# Shaping an antibody against a YlxP-like protein

The target is a YlxP-like protein from Persephonella hydrogeniphila, possibly just one domain of it.

Target sequence: MIIGSIIFDFHIPYSNSLKEKRMVVRSVKEKLKSKFNVSVSEVGNQDLWQSAQIAVVTVAPDQKQVEKVMQNVINFVEANFPELHINIYKELI

The binder is an antibody Fv, starting from: VH: EVQLQQSGAELVKPGSSVKISCKTSGDTFTDYPINWVKQSHGKSLEWIGNIYPKYGVTRYNQKFKGKATLTVDKSSSTAYIQLNSLTSEDSAVYYCARRGDDDDPYTVLYFAYWGQGTTLTVSS VL: DIVMTQSPASLSASVGDTVTITCRASEFISDFLTWYQQKQGGSPQLLVYAASNLADAVPSRFSGSGSGTQFSLKINRLQPEDFGTYYCQHYMNGLFAFGGGTKLEIK

Here is the predicted structure of the unmutated complex.
């Protein structure tokens, strides 16, 4: 069993309120849960208007399968949220 | 049906600038990034960068920073690439391209729609 | 950066032949590999995505295979309309990279 963890640091340049930021975060979380077998949570920057930190966790039998899922999650976020500036931190456990 | 229509061929002198346009048919222009690709001498392809029209967010291949500037005009559904300080090495065919409409994780991997290309010749 | 090495650079074949074009990645890229066809005077057109999935309207005589670092595009029963240049492409983390291309000439 291998566990994959992704931390997305999002910068949301057009957001001008905490309400606008939360709408973006909710959209990211809902789309990821609908498309992948993953656990998703906002884990940092909850009080910032233009920044959000979102964790995504997945599990698979081996490292190659986990890395494929993790890269597909990254590709999906980049494709469906092209307006976001993204820093990505990955870890296998 | 999505179609990307590019401006016509350009013949320019070294040191000048040029602006190439890419007009998108339909009402999905703001929904997807427009990508630009350079094809040198009929063979090698290089990704230049893209622009997301809704917010004007750009990404550039490091190789083309300072050479290329990407912009959009949302009212005309048109994307632009401006190339500065032209040299003979900038002579190429330039394409605009766009991903497919699906929200599948694989759709970001490829360009489903391509413009017809714009030939740029930089000649002294 | 991931380098895509495509071979052969050019290839001559007769109508009816079976040809194979290869693409090698400098690092493991799973199945995140795309193939394009560019006919003379035209734009690149999608053939294969995710290493082995044929795009819509692509004839079944085309097939893609491979995973990891080694990929192939196979064309069975080569037709006159198949001549042109073929490119592999990789996407990773916001960056696109193309192979050098394979020019297929039909004799």
């Amino acid at each position: 069993m291998i566990i994959g963890s992704i931390i997305f640091d999002f910068h949301i340049p057009y957001s001008n309120s905490l309400k606008e930021k939360r709408m973006v975060v909710r959209s990211v979380k809902e789309k990821l849960k609908s498309k992948f077998n993953v656990s998703v949570s906002e884990v940092g920057n909850q009080d910032l208007w233009q920044s959000a930190q979102i964790a995504v966790v997945t599990v698979a039998p081996d490292q190659k399968q986990v890395e494929k899922v993790m890269q597909n999650v990254i590709n999906f976020v980049e494709a469906n949220f092209p307006e976001l500036h993204i820093n990505i931190y990955k870890e296998l456990i | 049906e999505v179609q990307l229509q590019q401006s016509g061929a350009e013949l320019v002198k070294p040191g000048s600038s040029v602006k190439i346009s890419c007009k998108t048919s339909g009402d999905t222009f703001t929904d997807y990034p427009i990508n630009w690709v350079k094809q040198s001498h009929g063979k090698s392809l290089e990704w230049i960068g893209n622009i997301y029209p809704k917010y004007g967010v750009t990404r550039y291949n490091q190789k083309f920073k300072g050479k290329a500037t990407l912009t959009v005009d949302k009212s005309s559904s048109t994307a632009y690439i401006q190339l500065n300080s032209l040299t003979s090495e900038d002579s190429a065919v330039y394409y605009c391209a766009r991903r497919g409409d699906d929200d599948d994780p694989y759709t970001v991997l490829y360009f489903a729609y391509w413009g017809q290309g714009t030939t740029l010749t930089v000649s002294s | 950066d991931i380098v895509m090495t495509q071979s052969p650079a050019s290839l001559s074949a007769s109508v009816g032949d079976t040809v194979t074009i290869t693409c090698r990645a400098s690092e493991f890229i799973s199945d995140f590999l795309t193939w394009y066809q560019q006919k003379q005077g035209g734009s690149p057109q999608l053939l294969v995505y995710a290493a082995s999935n044929l795009a819509d309207a692509v004839p079944s005589r085309f097939s893609g295979s491979g995973s990891g670092t080694q990929f192939s595009l196979k064309i069975n029963r080569l037709q006159p309309e198949d001549f042109g240049t073929y490119y592999c492409q990789h996407y990773m983390n916001g960056l696109f990279a193309f192979g050098g291309g394979t020019k297929l000439e039909i004799k």

Numbering runs sequentially along each chain. Binder residues are marked VH or VL, and unmarked residues belong to the target.

The site includes a helical stretch from Lys68 to Asn80, the following loop with Pro82 and Glu83, and nearby Tyr14, Lys35 and Phe36. Initially, CDR-H1 and CDR-H2 gather around Pro82, CDR-H3 spans Lys35, Phe36, Asn75 and Ala79, and CDR-L1 and CDR-L3 follow the helix.

Every structure here, and every gain, loss or lack of change, is computed rather than measured. Each trial modifies the incumbent, the best design so far.

## Trial 1

What happens with VH Y55W, VH V108L and VL Y91V?

Prediction: Predicted binding is far weaker, so the starting design remains the incumbent.

Originally, VH Tyr55 in CDR-H2 rests against Tyr14 and Glu83, VH Val108 in CDR-H3 meets Asn75 and Ala79, and VL Tyr91 in CDR-L3 lies against Asn75 and hydrogen-bonds to Glu78. The variant cannot be placed reliably. Crowding from two larger side chains or loss of the VL tyrosine could be responsible.

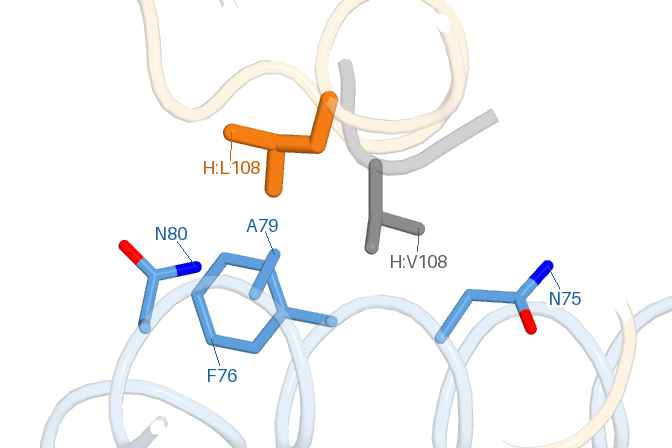
VH V108L is overlaid on the earlier pose near Asn75 and Ala79, with the old side chain gray, the new one orange and target residues blue. Only one of the repeated predictions is pictured each time, with dashes for its possible hydrogen bonds; a bond that most other predictions lack is treated as absent in the text.

## Trial 2

How does the design respond to VH Y55R and VL M92I?

Prediction: Predicted affinity rises, and this variant becomes the incumbent.

VH Arg55 keeps the tyrosine's contacts with Tyr14 and Glu83, adding a salt bridge and a backbone hydrogen bond to Glu83. VL Ile92 in CDR-L3 meets Gln71 as methionine did, though VL Asn93 loses its bond to that residue. Charge pairing is a plausible source of the gain, but neither substitution is tested alone.

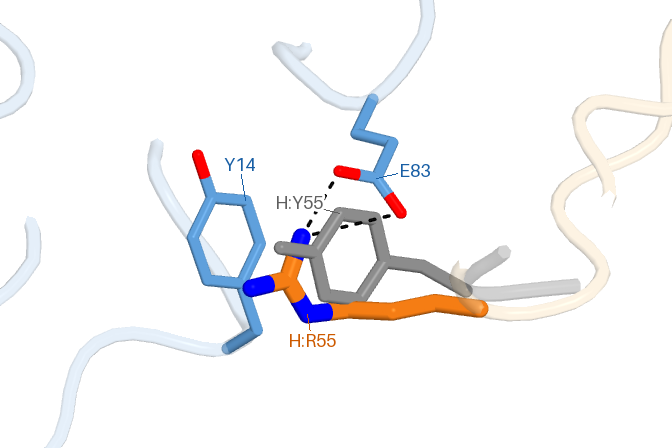
VH Y55R is shown with Tyr14 and Glu83.

## Trial 3

What follows from VH P105D, VL F32Y and VL N93S?

Prediction: Predicted binding is weaker, and the incumbent stays.

In CDR-L1, VL Tyr32 hydrogen-bonds to Asn72, where phenylalanine only packed. However, VH Asp105 in CDR-H3 merely grazes Lys35 and Phe36, which proline lay against, and VL Ser93 lacks the asparagine's backbone bond to Glu78. These losses may outweigh the new bonds, and a carboxylate is a poor partner for a phenyl ring.

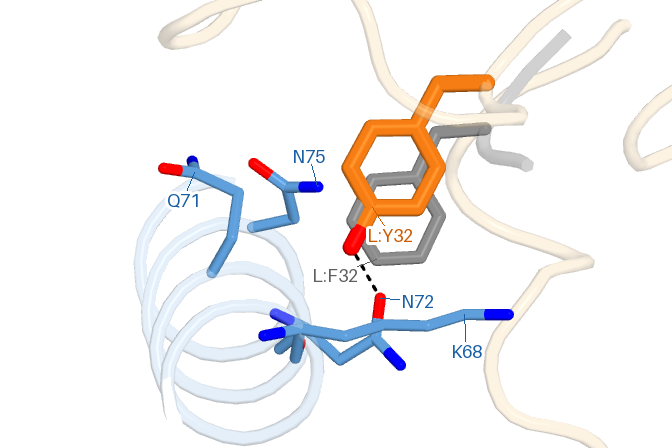
VL F32Y is shown with Lys68, Gln71, Asn72 and Asn75.

## Trial 4

Where do VH R55Y and VL Y91A take the design?

Prediction: Predicted affinity falls, so neither is kept.

Returning to VH Tyr55 gives up the salt bridge and backbone bond to Glu83, along with the Tyr14 contact. VL Ala91 hardly reaches Asn75 and loses the tyrosine's hydrogen bond, in this incumbent made to the Ala79 backbone. New bonds from VH Arg59 and VL Asn93 apparently do not compensate.

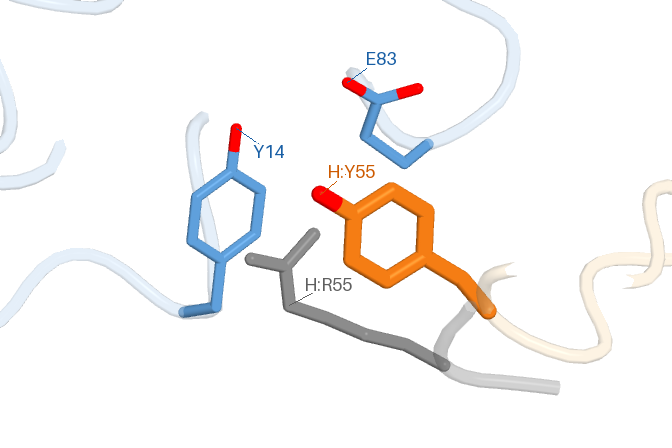
VH R55Y is shown beside Tyr14 and Glu83.

## Trial 5

What do VL D31A and VL N93S do?

Prediction: The pair weakens predicted binding and is dropped.

VL Asp31 in CDR-L1 forms a salt bridge with Lys68, whereas alanine makes no lasting contact. VL Ser93 again loses the backbone bond to Glu78. Both positions give up a polar link to the helix without replacing it, which probably explains the decline.

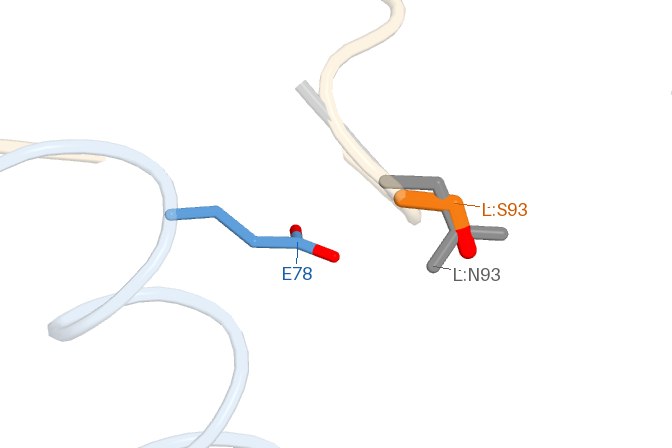
VL N93S is shown with Glu78.

## Trial 6

How do VH V57H and VH R99Q fare?

Prediction: Predicted affinity falls, leaving the incumbent in place.

In CDR-H2, VH His57 keeps the valine's contact with Glu83 and also reaches Pro82, bonding to its backbone. VH Asp102 gains a salt bridge with Lys31. But in CDR-H3, VH Arg99 hydrogen-bonds to Asn80, while the shorter glutamine only brushes Ala79. That lost reach may be the larger effect.

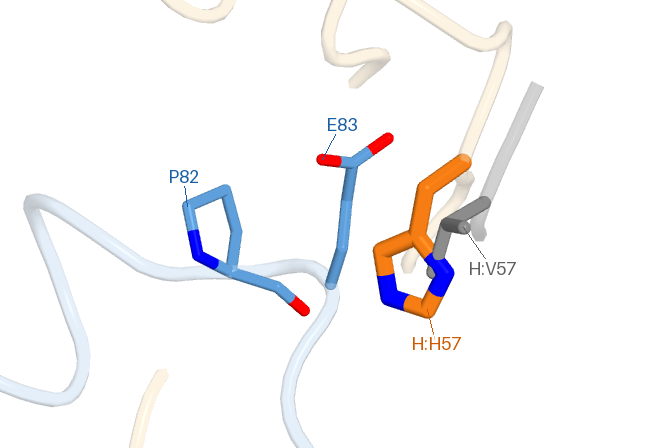
VH V57H is shown with Pro82 and Glu83.

## Trial 7

What comes of VH Y52D with VL G94S?

Prediction: Predicted binding is weaker, and both are discarded.

VH Tyr52 in CDR-H2 lies against Pro82 and Glu83. Aspartate still meets Pro82 but puts a negative charge near Glu83, and the salt bridge from VH Arg55 disappears. Repulsion likely outweighs the extra hydrogen bond that VL Ser94 in CDR-L3 makes to Glu78, beyond the glycine's backbone bond.

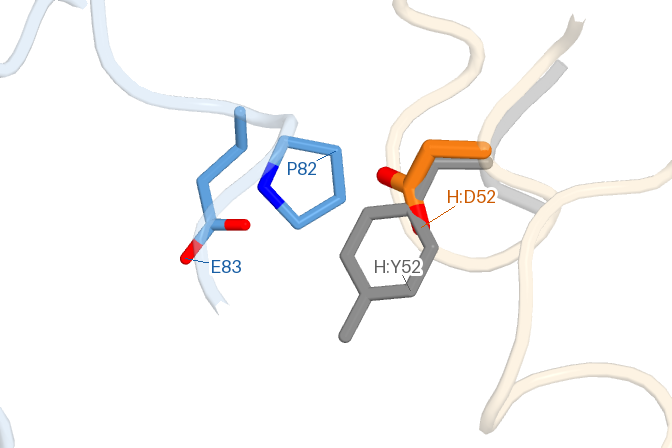
VH Y52D is shown with Pro82 and Glu83.

## Trial 8

What is the effect of VH P33Q and VH Y52R?

Prediction: Predicted binding is stronger, and both pass into the new incumbent.

VH Pro33 in CDR-H1 only skims Pro82, while glutamine hydrogen-bonds to the Ala79 backbone. VH Arg52 preserves the tyrosine's packing, bonds to the Asn80 backbone and takes over the Glu83 salt bridge from VH Arg55. VH Arg59 also pairs with Glu78. Both new side chains are hydrogen-bond donors, which plausibly suit the carbonyls exposed at a helix end.

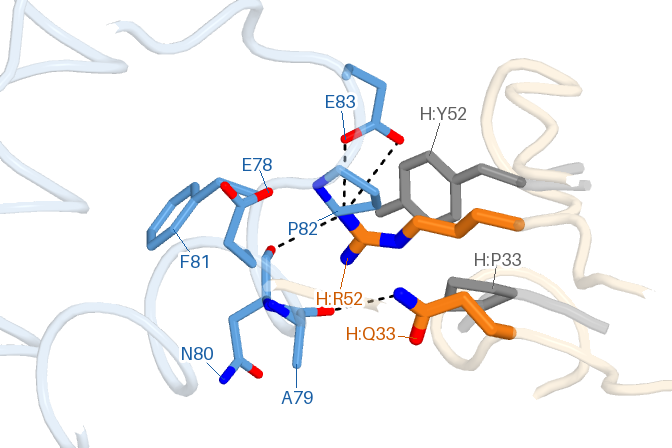
VH Y52R and VH P33Q are shown with Ala79, Asn80, Pro82 and Glu83.

## Trial 9

What happens when VH R52Y and VH R55Y are combined?

Prediction: Predicted affinity falls, so the arginines stay.

VH Tyr55 matches the arginine's contacts with Tyr14 and Glu83, but VH Tyr52 retains only Pro82. The Asn80 bond and Glu83 salt bridge vanish, as does the bridge from VH Arg59 to Glu78. This suggests that the acidic patch prefers positive charge to aromatic packing alone.

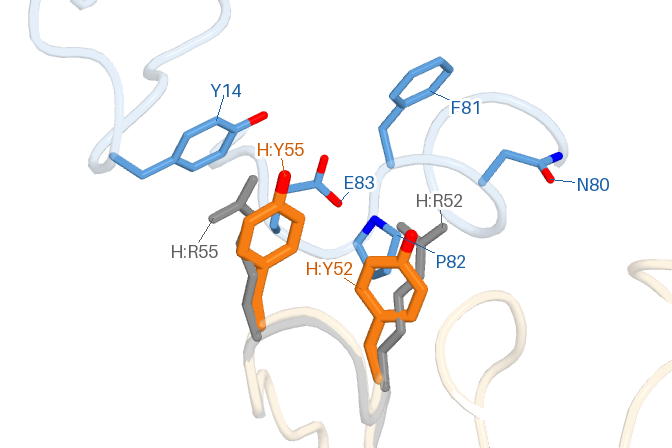
VH R52Y and VH R55Y are shown with Tyr14, Asn80, Pro82 and Glu83.

## Trial 10

How does the design take VH Q33A, VH R55Y and VL Y91F?

Prediction: Predicted binding is much weaker, and the incumbent holds.

VH Ala33 loses the glutamine's bond to Ala79, while VH Tyr55 keeps the packing but removes a charge. VL Phe91 touches Asn75, Glu78 and Ala79, yet lacks the hydroxyl that here bonds to the Asn75 backbone. Wider nonpolar contact seems a poor exchange for these polar groups.

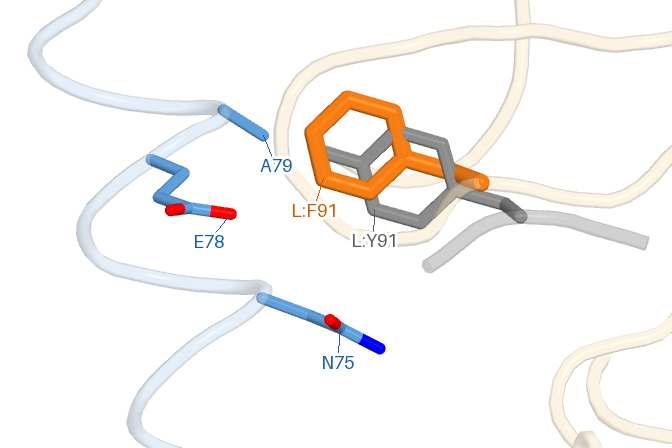
VL Y91F is shown with Asn75, Glu78 and Ala79.

## Trial 11

What results from VH R55S and VL I92L?

Prediction: Predicted affinity falls, and neither is carried forward.

VH Ser55 hydrogen-bonds to Glu83 but no longer reaches Tyr14. VL Leu92 meets Gln71 more fully than isoleucine does, and VH Asp102 gains bonds to Lys31 and Lys35. Against that, VH Arg59 loses Glu78 and VL Asn93 loses its bonds to Gln71 and Asn75, so the cost may be spread across the interface.

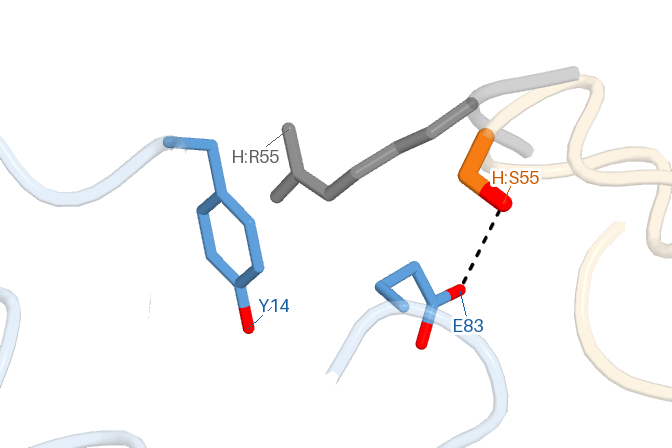
VH R55S is shown with Tyr14 and Glu83.

## Trial 12

What about VH R55Y together with VL S30T?

Prediction: Predicted affinity falls sharply, and the incumbent is unchanged.

VH Tyr55 again preserves contact with Tyr14 and Glu83. In CDR-L1, VL Ser30 only grazes Lys68, and threonine makes no stable contact. Losing a positive charge near Glu83 may matter, but the contacts do not explain so large a drop.

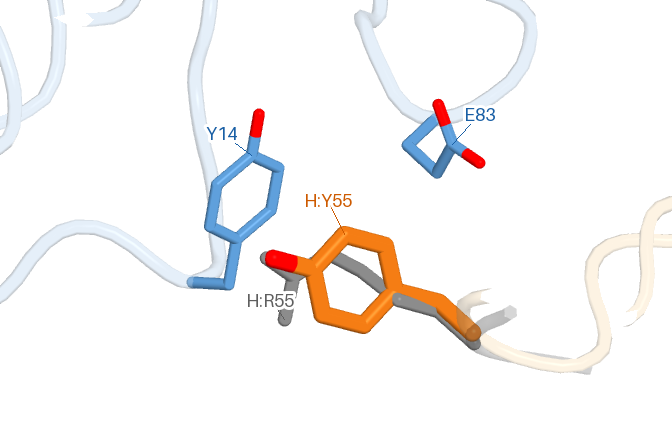
VH R55Y is shown near Tyr14 and Glu83.

## Trial 13

How do VH R55S and VL F32V perform?

Prediction: Predicted binding is weaker, so both are set aside.

VH Ser55 again trades the Tyr14 contact for a bond to Glu83, and the same VH Arg59 and VL Asn93 bonds disappear as in trial 11. VL Phe32 covers Gln71 and Asn72, whereas valine scarcely reaches the helix and is probably too small.

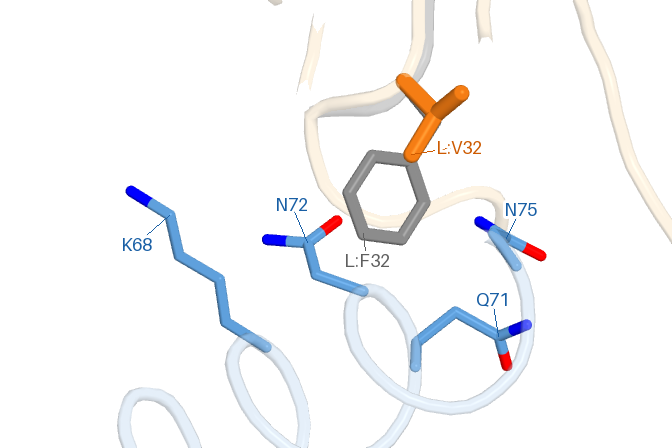
VL F32V is shown with Lys68, Gln71, Asn72 and Asn75.

## Trial 14

What do VH L109N, VL D31Y and VL I92M bring?

Prediction: Predicted affinity rises, making this the incumbent.

VH Leu109 in CDR-H3 hardly meets Asn75, but asparagine hydrogen-bonds to both Asn72 and Asn75, amide to amide. VL Tyr31 gives up the salt bridge with Lys68 yet stays against it, joined by VH Tyr106. VL Met92 restores fuller contact with Gln71. Together these apparently outweigh lost bonds to Gln71, Glu78 and Asn80, though no single substitution can be credited.

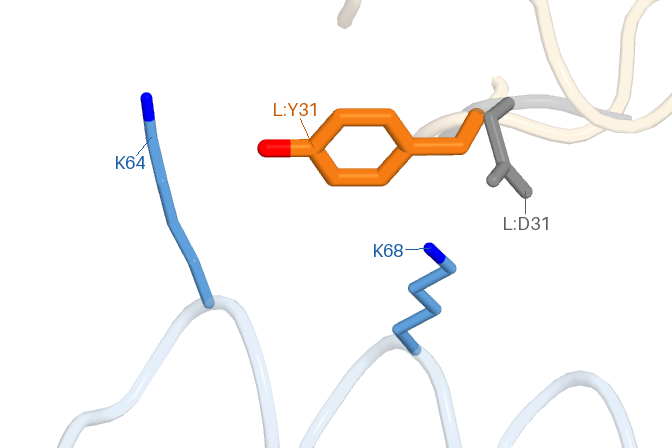
VL D31Y is shown with Lys64 and Lys68.

## Trial 15

What follows from VH P105G, VH Y106H and VL Y31W?

Prediction: Predicted binding is far weaker, and the incumbent stands.

Beforehand, VH Pro105 rests against Phe36, VH Tyr106 in CDR-H3 bonds to Lys68 and touches Asn72, and VL Tyr31 flanks Lys68. The variant has no dependable pose. Glycine may loosen the loop, and swapping both rings may spoil the fit around Lys68.

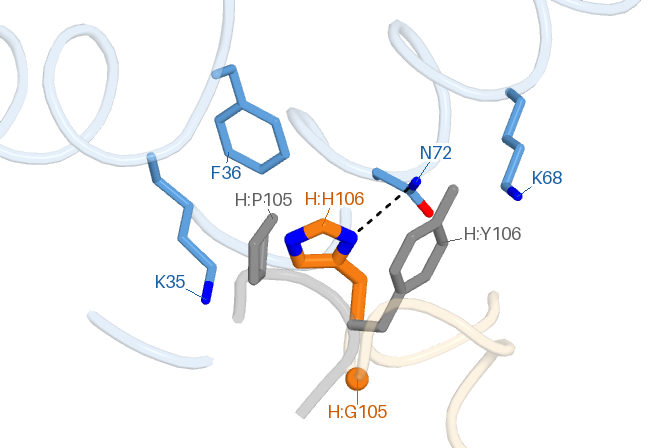
VH Y106H and VH P105G are shown with Lys35, Phe36, Lys68 and Asn72.

## Trial 16

What happens with VH V57P and VH D103E?

Prediction: Predicted affinity falls steeply, and neither is kept.

VH Pro57 contacts Pro82 instead of Glu83, and VH Arg52 no longer packs against Glu83. In CDR-H3, VH Glu103 keeps the aspartate's charge but loses its salt bridge with Lys35, while VH Tyr106 loses its bond to Lys68. Proline may distort CDR-H2, and glutamate may be too long for the pairing.

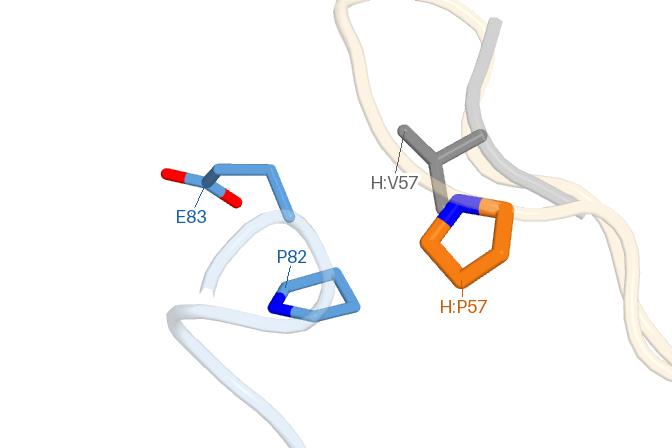
VH V57P is shown with Pro82 and Glu83.

## What this target wants

The best design comes from trial 14, with far stronger predicted binding than the start and a confidently modelled interface. It carries VH P33Q, Y52R, Y55R and L109N, plus VL D31Y, with VL Met92 restored.

Final sequence: VH: EVQLQQSGAELVKPGSSVKISCKTSGDTFTDYQINWVKQSHGKSLEWIGNIRPKRGVTRYNQKFKGKATLTVDKSSSTAYIQLNSLTSEDSAVYYCARRGDDDDPYTVNYFAYWGQGTTLTVSS VL: DIVMTQSPASLSASVGDTVTITCRASEFISYFLTWYQQKQGGSPQLLVYAASNLADAVPSRFSGSGSGTQFSLKINRLQPEDFGTYYCQHYMNGLFAFGGGTKLEIK

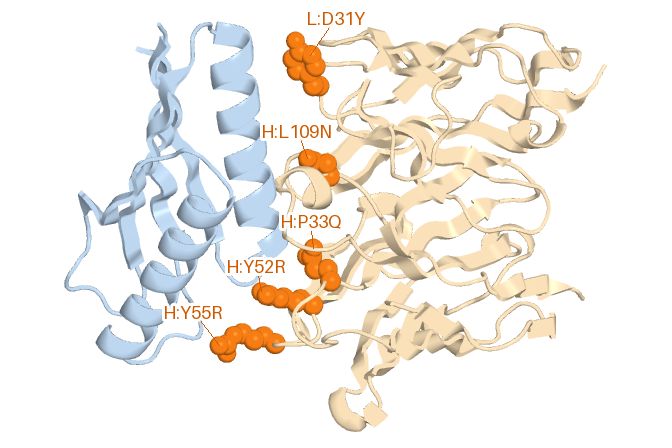
The final complex shows the target in pale blue, the binder in pale orange and side chains that differ from the start as orange spheres.

Although substitutions were always tested in groups, the predictions favor long, positive side chains near Glu83: VH Arg52 for the salt bridge and Asn80 backbone, and VH Arg55 reaching Tyr14. VH Gln33 and VH Val57 complete this patch.

Along the helix, they favor an amide at VH Asn109 for Asn72 and Asn75, with aromatic rings at VH Tyr106, VL Tyr31, VL Phe32 and VL Tyr91. VH Arg99 and VH Val108 meet Ala79, VL Met92 covers Gln71, and the backbones of VL Asn93 and VL Gly94 hold Glu78. At the edge, VH Asp103 pairs with Lys35 and VH Pro105 rests against Phe36.

The predictions argue against negative charge beside Glu83, shrinking the VL aromatics, removing the VL Tyr91 hydroxyl, and changing where prolines sit at VH 57 and VH 105.